Binder substitutions against a DUF6036 domain-containing protein

Target sequence: MIAGWDEHIKQFLFLADKHKVKMILVGGGAVYFHGYQRHSADIDFWIDTNETNLAQLVKVFQDLDYDINEFPNQVKNQEQNISIKFTPSSLNLELITKFSVNRPFDDVFKDCELVEVIDEKVLRWRVMSFDDLITSKIKVGRPKDLLDIQELKRIRDKDL

Starting binder: SEDRKRMKELAKLIEEATRNGDYELMEKYEKELDELAEKAGLPGYISVTDENGHPPLILLPKQ

The two are predicted to dock like this:
Amino acid sequence: MIAGWDEHIKQFLFLADKHKVKMILVGGGAVYFHGYQRHSADIDFWIDTNETNLAQLVKVFQDLDYDINEFPNQVKNQEQNISIKFTPSSLNLELITKFSVNRPFDDVFKDCELVEVIDEKVLRWRVMSFDDLITSKIKVGRPKDLLDIQELKRIRDKDL
Amino acid sequence: SEDRKRMKELAKLIEEATRNGDYELMEKYEKELDELAEKAGLPGYISVTDENGHPPLILLPKQ
């Protein structure tokens, strides 16, 4: 998982932790973390869109040498996401402003798994809990999501 | 530089094409921007995207 992330993504994670950005790994990355090791082309983080968290995220992009002072209202209003394309990488980092799990961000954030990996630097990020991940996939309900639910539950039962 | 000037112009053209719903033109400009960014060795650019992945806002790195 982490070994397949390029250095730009690792640098983003390091800076996000440094600036205390609240974000939660969801989607295929969270599926992988909980034991269903399937390939995912994107890395998805659900972000808190309150004023403080967005200001901290601005500092991350400023440290990455981008000319930004604030995000547009459409990000603040959860109408648009932030997609980061690192050239020449094919792996996209998506920061999602609105995520379907029927619980407020702060409650989901409190229930997250905290991951720490030592790679040249200490990298830390939060992963959506198993229960919230299952809920999110039930809510979406695509065939791919239903397969993820089936495999995740099978793997968790096997570990018991 | 001339390449940097063109990149700034392309960012604005992409934003305008996206707002106008001219996605064919948007894609054309995105391809040119990608080529210039790769030529310059930049870490890339950031897209603020709608639900379909179309970027009404492009953020370029400084230099």
């Amino acid at each position: 998982m982490i070994a397949g992330w390029d250095e730009h993504i690792k640098q983003f994670l390091f800076l996000a932790d440094k600036h205390k950005v609240k974000m939660i790994l969801v989607g295929g990355g969270a599926v992988y973390f909980h034991g269903y090791q399937r390939h995912s082309a994107d890395i998805d983080f659900w972000i808190d869109t309150n004023e403080t968290n967005l200001a901290q995220l601005v500092k991350v992009f400023q440290d990455l040498d981008y000319d930004i002072n604030e995000f547009p209202n459409q990000v603040k209003n959860q109408e648009q996401n932030i997609s980061i394309k690192f050239t020449p990488s094919s792996l996209n980092l998506e920061l999602i402003t609105k995520f379907s799990v029927n619980r407020p961000f702060d409650d989901v954030f409190k229930d997250c798994e905290l991951v720490e990996v030592i790679d040249e630097k200490v990298l830390r990020w939060r992963v959506m809990s198993f229960d919230d991940l299952i809920t999110s996939k039930i809510k979406v309900g695509r065939p791919k999501d239903l397969l993820d639910i089936q495999e995740l539950k099978r793997i968790r039962d096997k570990d018991l | 530089s001339e390449d940097r000037k063109r990149m700034k112009e392309l960012a604005k053209l992409i934003e305008e094409a996206t707002r106008n719903g001219d996605y064919e033109l948007m894609e054309k400009y995105e391809k040119e921007l990608d080529e210039l960014a790769e030529k310059a060795g930049l870490p890339g650019y950031i897209s603020v995207t709608d639900e379909n992945g179309h970027p009404p806002l492009i953020l370029l790195p400084k230099q």

All structures and outcomes here are model predictions, not experimental results.

Round 1. The binder's strand residue Val48 rests against target Gln80. What is the expected effect of glutamine in place of Val48? It is expected to diminish binding relative to the reference, the best design so far, here the starting binder. No reliable pose emerges; the site may prefer a compact, nonpolar side chain.

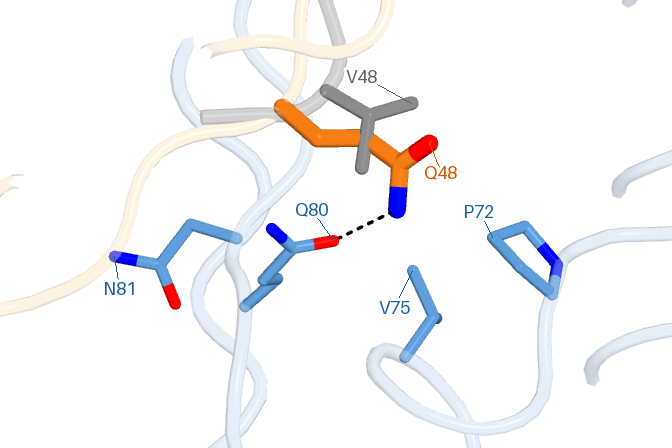
Glutamine in place of Val48 near target Pro72, Val75, Gln80 and Asn81, with the old side chain gray, the new orange and target residues blue. Only one of the repeated predictions is pictured each time, with dashes for its possible hydrogen bonds; a bond that most other predictions lack is treated as absent in the text.

Round 2. The backbone of binder loop residue Leu42 hydrogen-bonds to target Thr87. Is isoleucine in place of Leu42 worth keeping? Not especially; predicted binding barely changes. Ile42 makes no lasting contact, while binder Glu38 reaches target Pro88. That hydrogen bond appears dispensable.

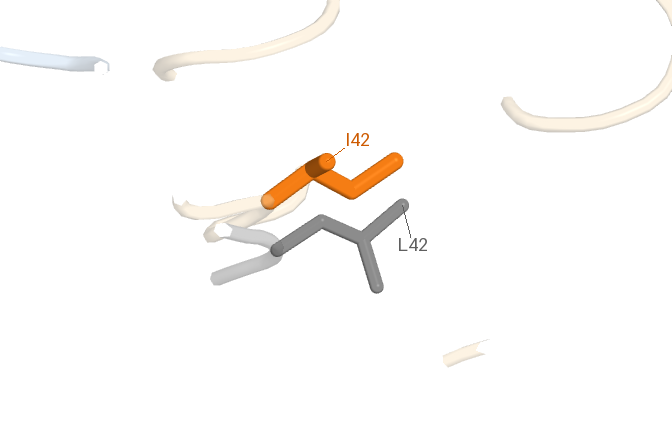
Isoleucine in place of Leu42, with no target residue close enough to draw.

Round 3. Binder Ser47 pairs backbones with target Ser83, and loop residue Pro61 leans on target Tyr66. Do aspartate in place of Ser47 and serine in place of Pro61 at least match the reference? No, predicted binding falls short, and the pose is uncertain. Aspartate suits strands poorly and serine lacks proline's rigidity, so either could be responsible.

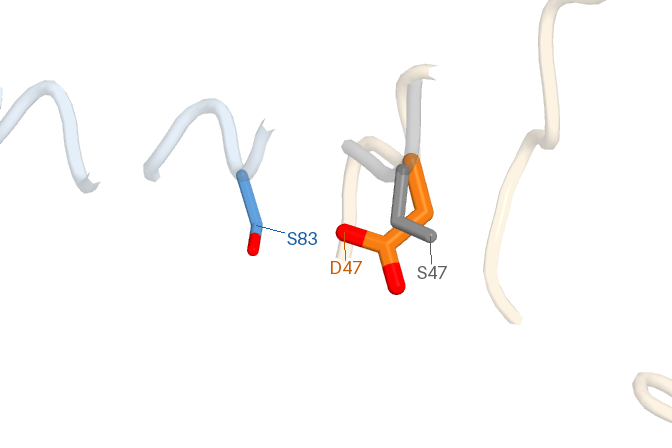
Aspartate in place of Ser47, beside target Ser83.

Round 4. Binder Leu60 grazes target Tyr66 and Asp67, and Pro61 lies against that tyrosine. Are arginine in place of Leu60 and lysine in place of Pro61 an upgrade? No, a predicted downgrade, with no dependable pose. Losing the proline ring against the tyrosine may matter, but neither substitution is tested alone.

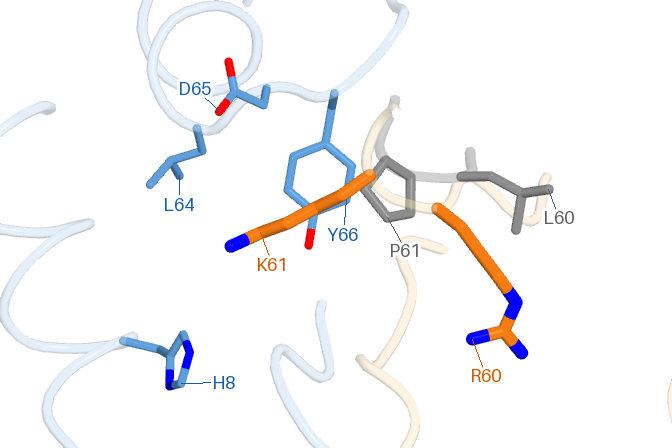
Arginine in place of Leu60 and lysine in place of Pro61, near target His8, Leu64, Asp65 and Tyr66.

Round 5. Leu57, on the binder's second strand, touches target Pro72. Is binding better with phenylalanine in place of Leu57? Not better; it is modelled as about unchanged. Phe57 still meets Pro72, apparently serving as well as leucine. Binder Glu38 gains target Pro88, while binder Ile46 loses target Ile84.

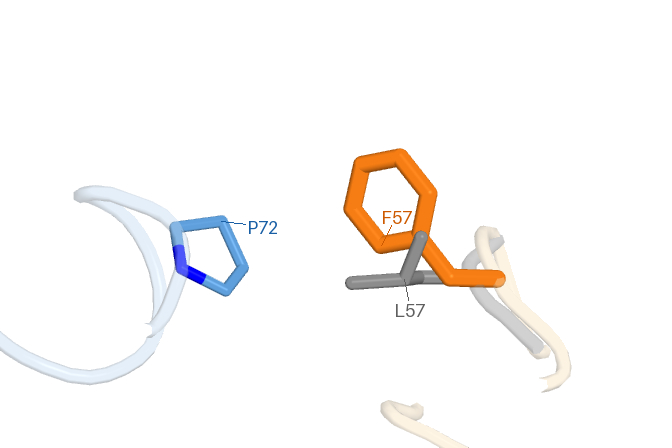
Phenylalanine in place of Leu57, beside target Pro72.

Round 6. Binder Ser47 bonds to the backbone of target Ser83, and Leu60 skims target Tyr66 and Asp67. Are glutamine in place of Ser47 and methionine in place of Leu60 a gain or a loss? A predicted loss, with the placement unresolved. Both variants replacing Ser47 fare worse, hinting that a small residue fits there, but each carries a second substitution.

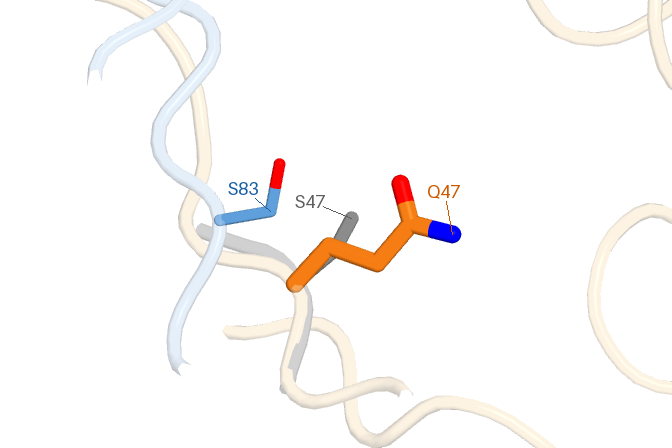
Glutamine in place of Ser47, beside target Ser83.

Round 7. Binder loop residue Pro43 touches target His8 and pairs backbones with target Thr87. What should phenylalanine in place of Pro43 do to binding? It is expected to have little effect. The pose is unreliable, however, so contacts cannot explain the tie.

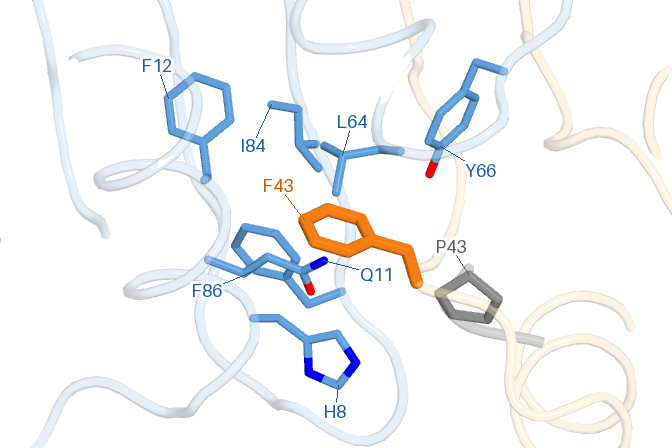
Phenylalanine in place of Pro43, near target His8, Tyr66, Ile84 and Phe86.

Round 8. Binder Leu57 sits against target Pro72. Would tyrosine in place of Leu57 be worth adopting? Not especially; computed binding hardly moves. Tyr57 holds no steady contact, and binder Leu42 loses its bond to target Thr87. Binder Val48 now reaches target Pro72 and Val75, perhaps compensating.

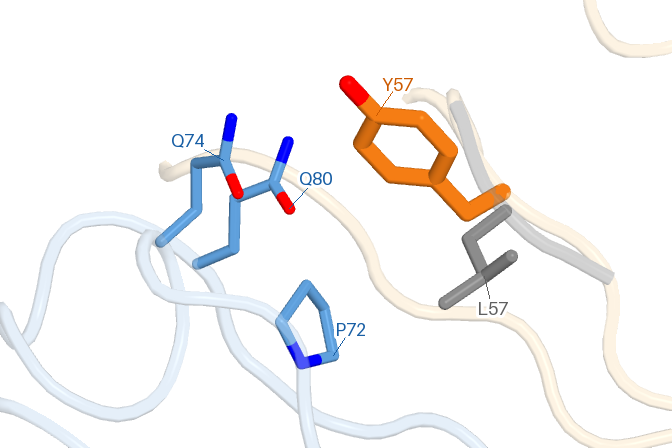
Tyrosine in place of Leu57, near target Pro72, Gln74 and Gln80.

Round 9. Binder Pro43 meets target His8 and Thr87, and strand residue Thr49 pairs backbones with target Asn81. Do tryptophan in place of Pro43 and tyrosine in place of Thr49 at least equal the reference? Yes, they roughly match it in predicted binding. Both backbone pairings survive. Trp43 nestles among target His8, Leu64, Tyr66, Ile84 and Phe86 and hydrogen-bonds to Gln11. Tyr49 lies over target Asn81 and Ser83 and hydrogen-bonds to Glu94. Why these added contacts bring no gain is unclear.

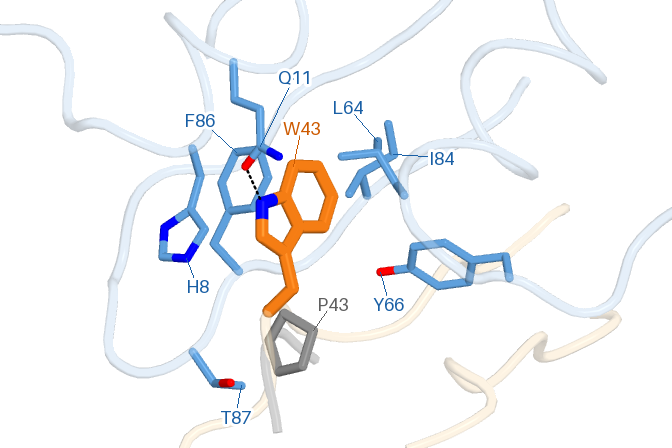
Tryptophan in place of Pro43, among target His8, Gln11, Leu64, Tyr66, Ile84 and Phe86.

Round 10. On the binder's second strand, Leu57 touches target Pro72 and Leu59 touches target Ile68. Are alanine in place of Leu57 and glycine in place of Leu59 an upgrade? No, a predicted downgrade, without a trustworthy pose. Together they probably strip away needed nonpolar surface, and glycine may also loosen the strand.

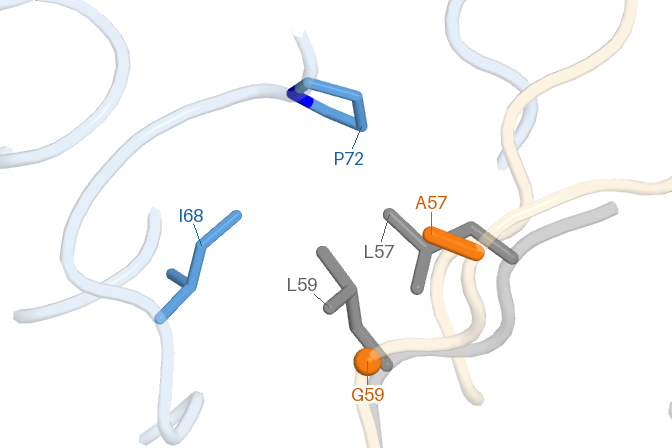
Alanine in place of Leu57 and glycine in place of Leu59, near target Ile68 and Pro72.

Round 11. Binder strand residue Ile46 fits against target Phe61, Tyr66 and Ile84, while Leu60 brushes target Tyr66 and Asp67. Is binding better with phenylalanine in place of Ile46 and glutamate in place of Leu60? No, it is modelled as worse, and no pose is convincing. The ring may crowd that hydrophobic patch, or glutamate may repel target Asp67.

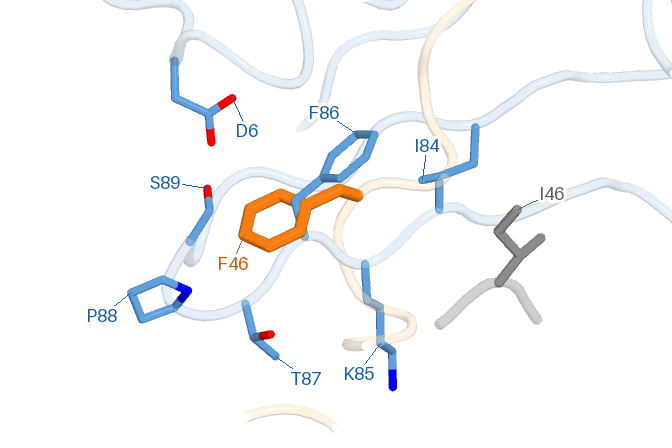
Phenylalanine in place of Ile46, with the variant laid onto the earlier design's pose, near target Ile84, Lys85, Phe86 and Thr87.

Round 12. The backbones of binder Leu42 and Thr49 bond to target Thr87 and Asn81, respectively. Are asparagine in place of Leu42 and valine in place of Thr49 a gain or a loss? Seemingly neither; the prediction is a wash. Asn42 only grazes target His8, Thr87 and Pro88. Val49, shaped like threonine, keeps the pairing and touches target Ser83.

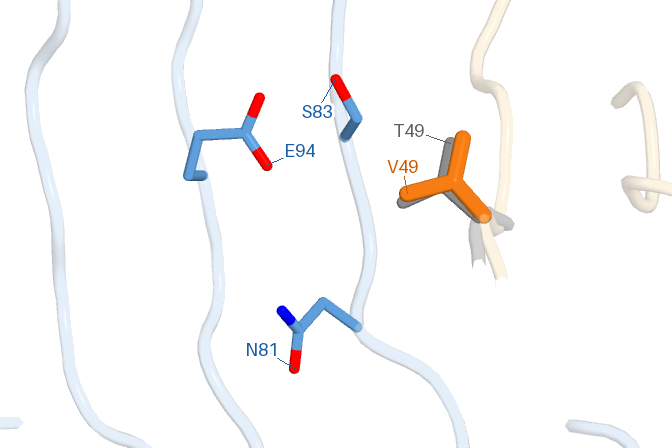
Valine in place of Thr49, near target Asn81, Ser83 and Glu94.

Round 13. Binder loop residue Lys62 pairs backbones with target Asp65 and lies along Asp65, Tyr66 and Asp67. What is expected from arginine in place of Lys62? Essentially no effect on binding. Arg62 keeps the pairing and forms salt bridges with both aspartates, but leaves Tyr66. Lysine probably already supplies the charge this acidic loop suits.

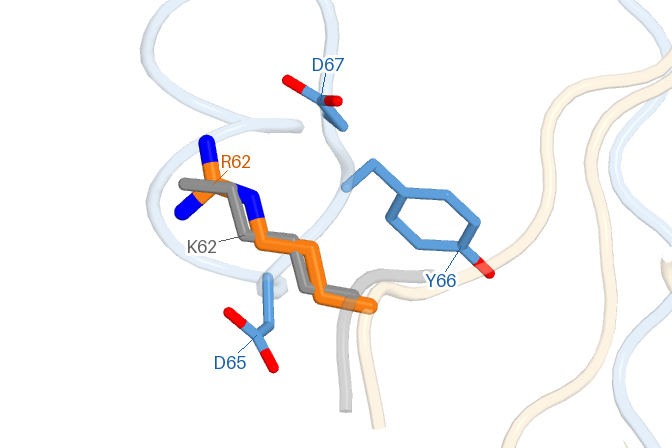
Arginine in place of Lys62, beside target Asp65, Tyr66 and Asp67.

Round 14. Pro56, on the binder's second strand, makes only glancing contact with target Gln80. Is leucine in place of Pro56 worth keeping? Yes, predicted binding improves greatly, and this becomes the reference. Leu56 settles against Gln80, binder Val48 gains target Val75, and binder Asp34 gains target Lys85. Leucine reaches farther and restores the backbone NH that proline lacks, which may help the strand seat itself.

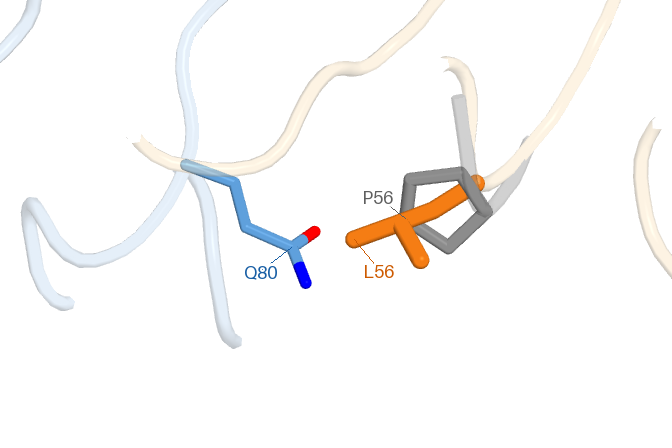
Leucine in place of Pro56, beside target Gln80.

Round 15. Binder Thr49 pairs backbones with target Asn81. Does valine in place of Thr49 at least match the reference? No, predicted binding falls short. Val49 keeps the pairing and touches Asn81, but binder Asp34 loses target Lys85. Valine was tolerated alongside Asn42 in round 12, so its cost may depend on the surrounding sequence.

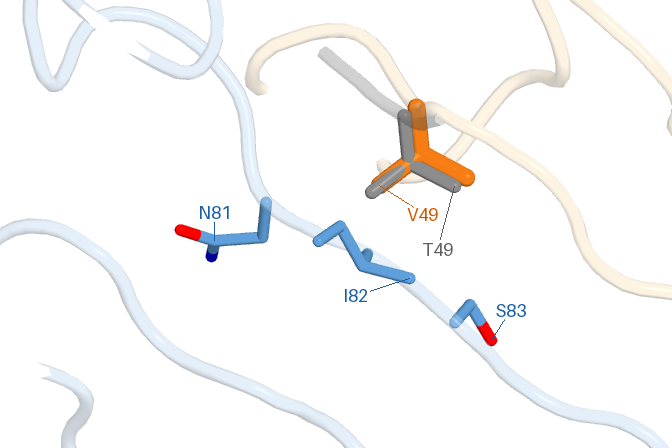
Valine in place of Thr49, near target Asn81, Ile82 and Ser83.

Round 16. Binder helix residue Ala37 brushes target Thr87, and Thr49 bonds to target Asn81. Are methionine in place of Ala37 and phenylalanine in place of Thr49 an upgrade? No, a predicted downgrade. Met37 finds no stable contact, Phe49 loses the backbone pairing, and binder Val48 and Leu56 both leave target Gln80. This end of the interface seems to loosen, though either substitution could be the cause.

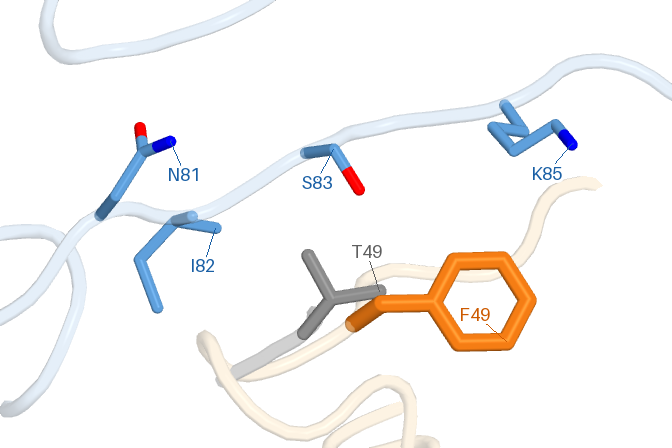
Phenylalanine in place of Thr49, near target Asn81, Ile82, Ser83 and Lys85.

Round 17. Binder Ala37 skims target Thr87, and Leu59 rests on target Ile68. Is binding better with valine in place of Ala37 and tyrosine in place of Leu59? Better, yes, by prediction, and both join Leu56 in the reference. Val37 sits against Thr87. Tyr59 spans target Ile68 and Phe71 and hydrogen-bonds to the backbone of Glu70. Binder Leu60 gains a backbone pairing with target Asp67, while binder Gly44 loses its bond to target Tyr66. Tyrosine's ring and hydroxyl plausibly suit this partly nonpolar loop, but the credit cannot be divided.

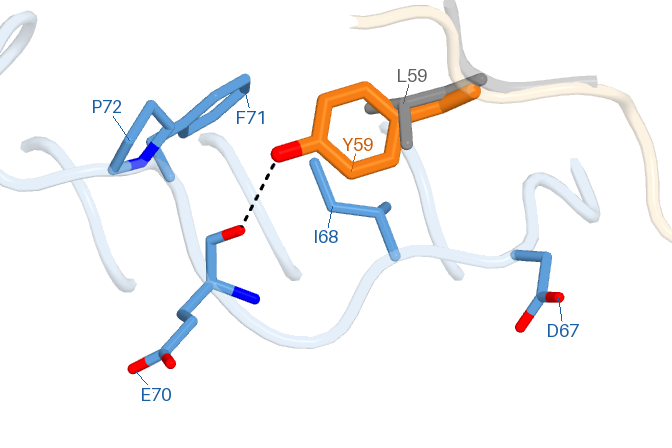
Tyrosine in place of Leu59, near target Asp67, Ile68, Glu70, Phe71 and Pro72.

Round 18. Binder Leu42 now only grazes target Thr87. Is tyrosine in place of Leu42 a gain or a loss? Seemingly neither; predicted binding holds level. The Tyr42 backbone bonds to Thr87, and binder Glu30 forms a salt bridge with target Lys85, but neither appears to add much.

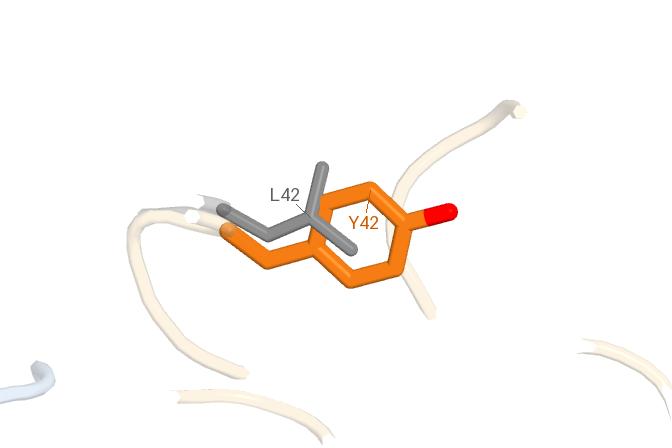
Tyrosine in place of Leu42, with no target residue near enough to show.

Round 19. Binder helix residue Glu27 has no regular target contact, and Leu42 brushes target Thr87. What is expected from aspartate in place of Glu27 and tyrosine in place of Leu42? No appreciable effect on binding. Asp27 stays uninvolved, Tyr42 merely skims Thr87, and binder Glu38 touches target Pro88. Both substituted positions seem peripheral.

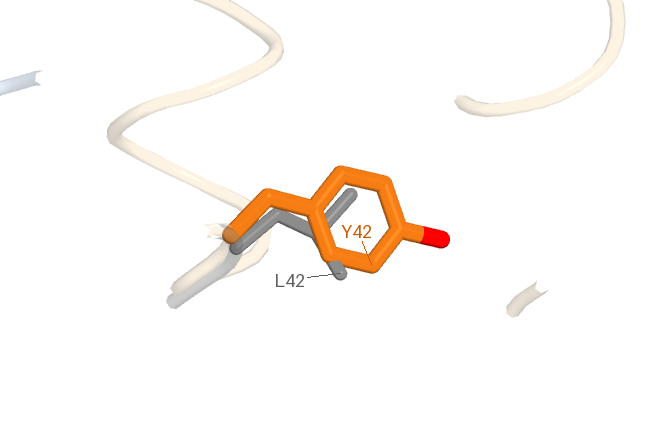
Tyrosine in place of Leu42, with no target residue within drawing range.

The overall best is the round 17 design, carrying Val37, Leu56 and Tyr59. It has a confidently modelled interface and is predicted to bind far better than the starting binder.

Final binder: SEDRKRMKELAKLIEEATRNGDYELMEKYEKELDELVEKAGLPGYISVTDENGHPLLIYLPKQ

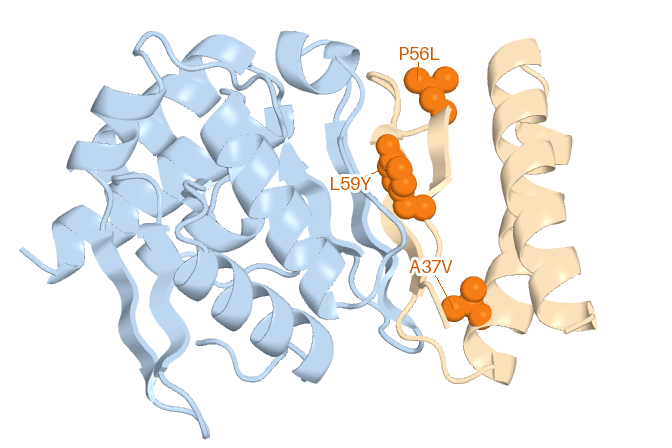
The final complex, with the target pale blue, the binder pale orange and side chains that differ from the start as orange spheres.

What does this target want? The predictions favor backbone pairing along its Asn81 to Thr87 stretch, through binder Pro43, Tyr45, Ser47 and Thr49, with binder Leu60 and Lys62 pairing with target Asp67 and Asp65. Around that frame they favor mostly nonpolar side chains: Ile46 against target Phe61 and Tyr66, Val48 against Pro72, Val75 and Gln80, leucine or an aromatic at 57, and Pro61 against Tyr66. Leu56 against target Gln80 is the clearest single gain. Tyr59 on the target's Ile68 to Phe71 loop and Val37 against Thr87 are favored as a pair. Binder Asp34 complements target Lys85, and either lysine or arginine serves at 62.

The predictions argue against glutamine at 48 and, once Leu56 is present, valine at 49. Shrinking 57 and 59 together also fares poorly, as do the paired substitutions that replace Ile46, Ser47, Leu60 or Pro61, though individual blame is uncertain. Changes at 42 and 43 bring no predicted gain, even when they add contacts.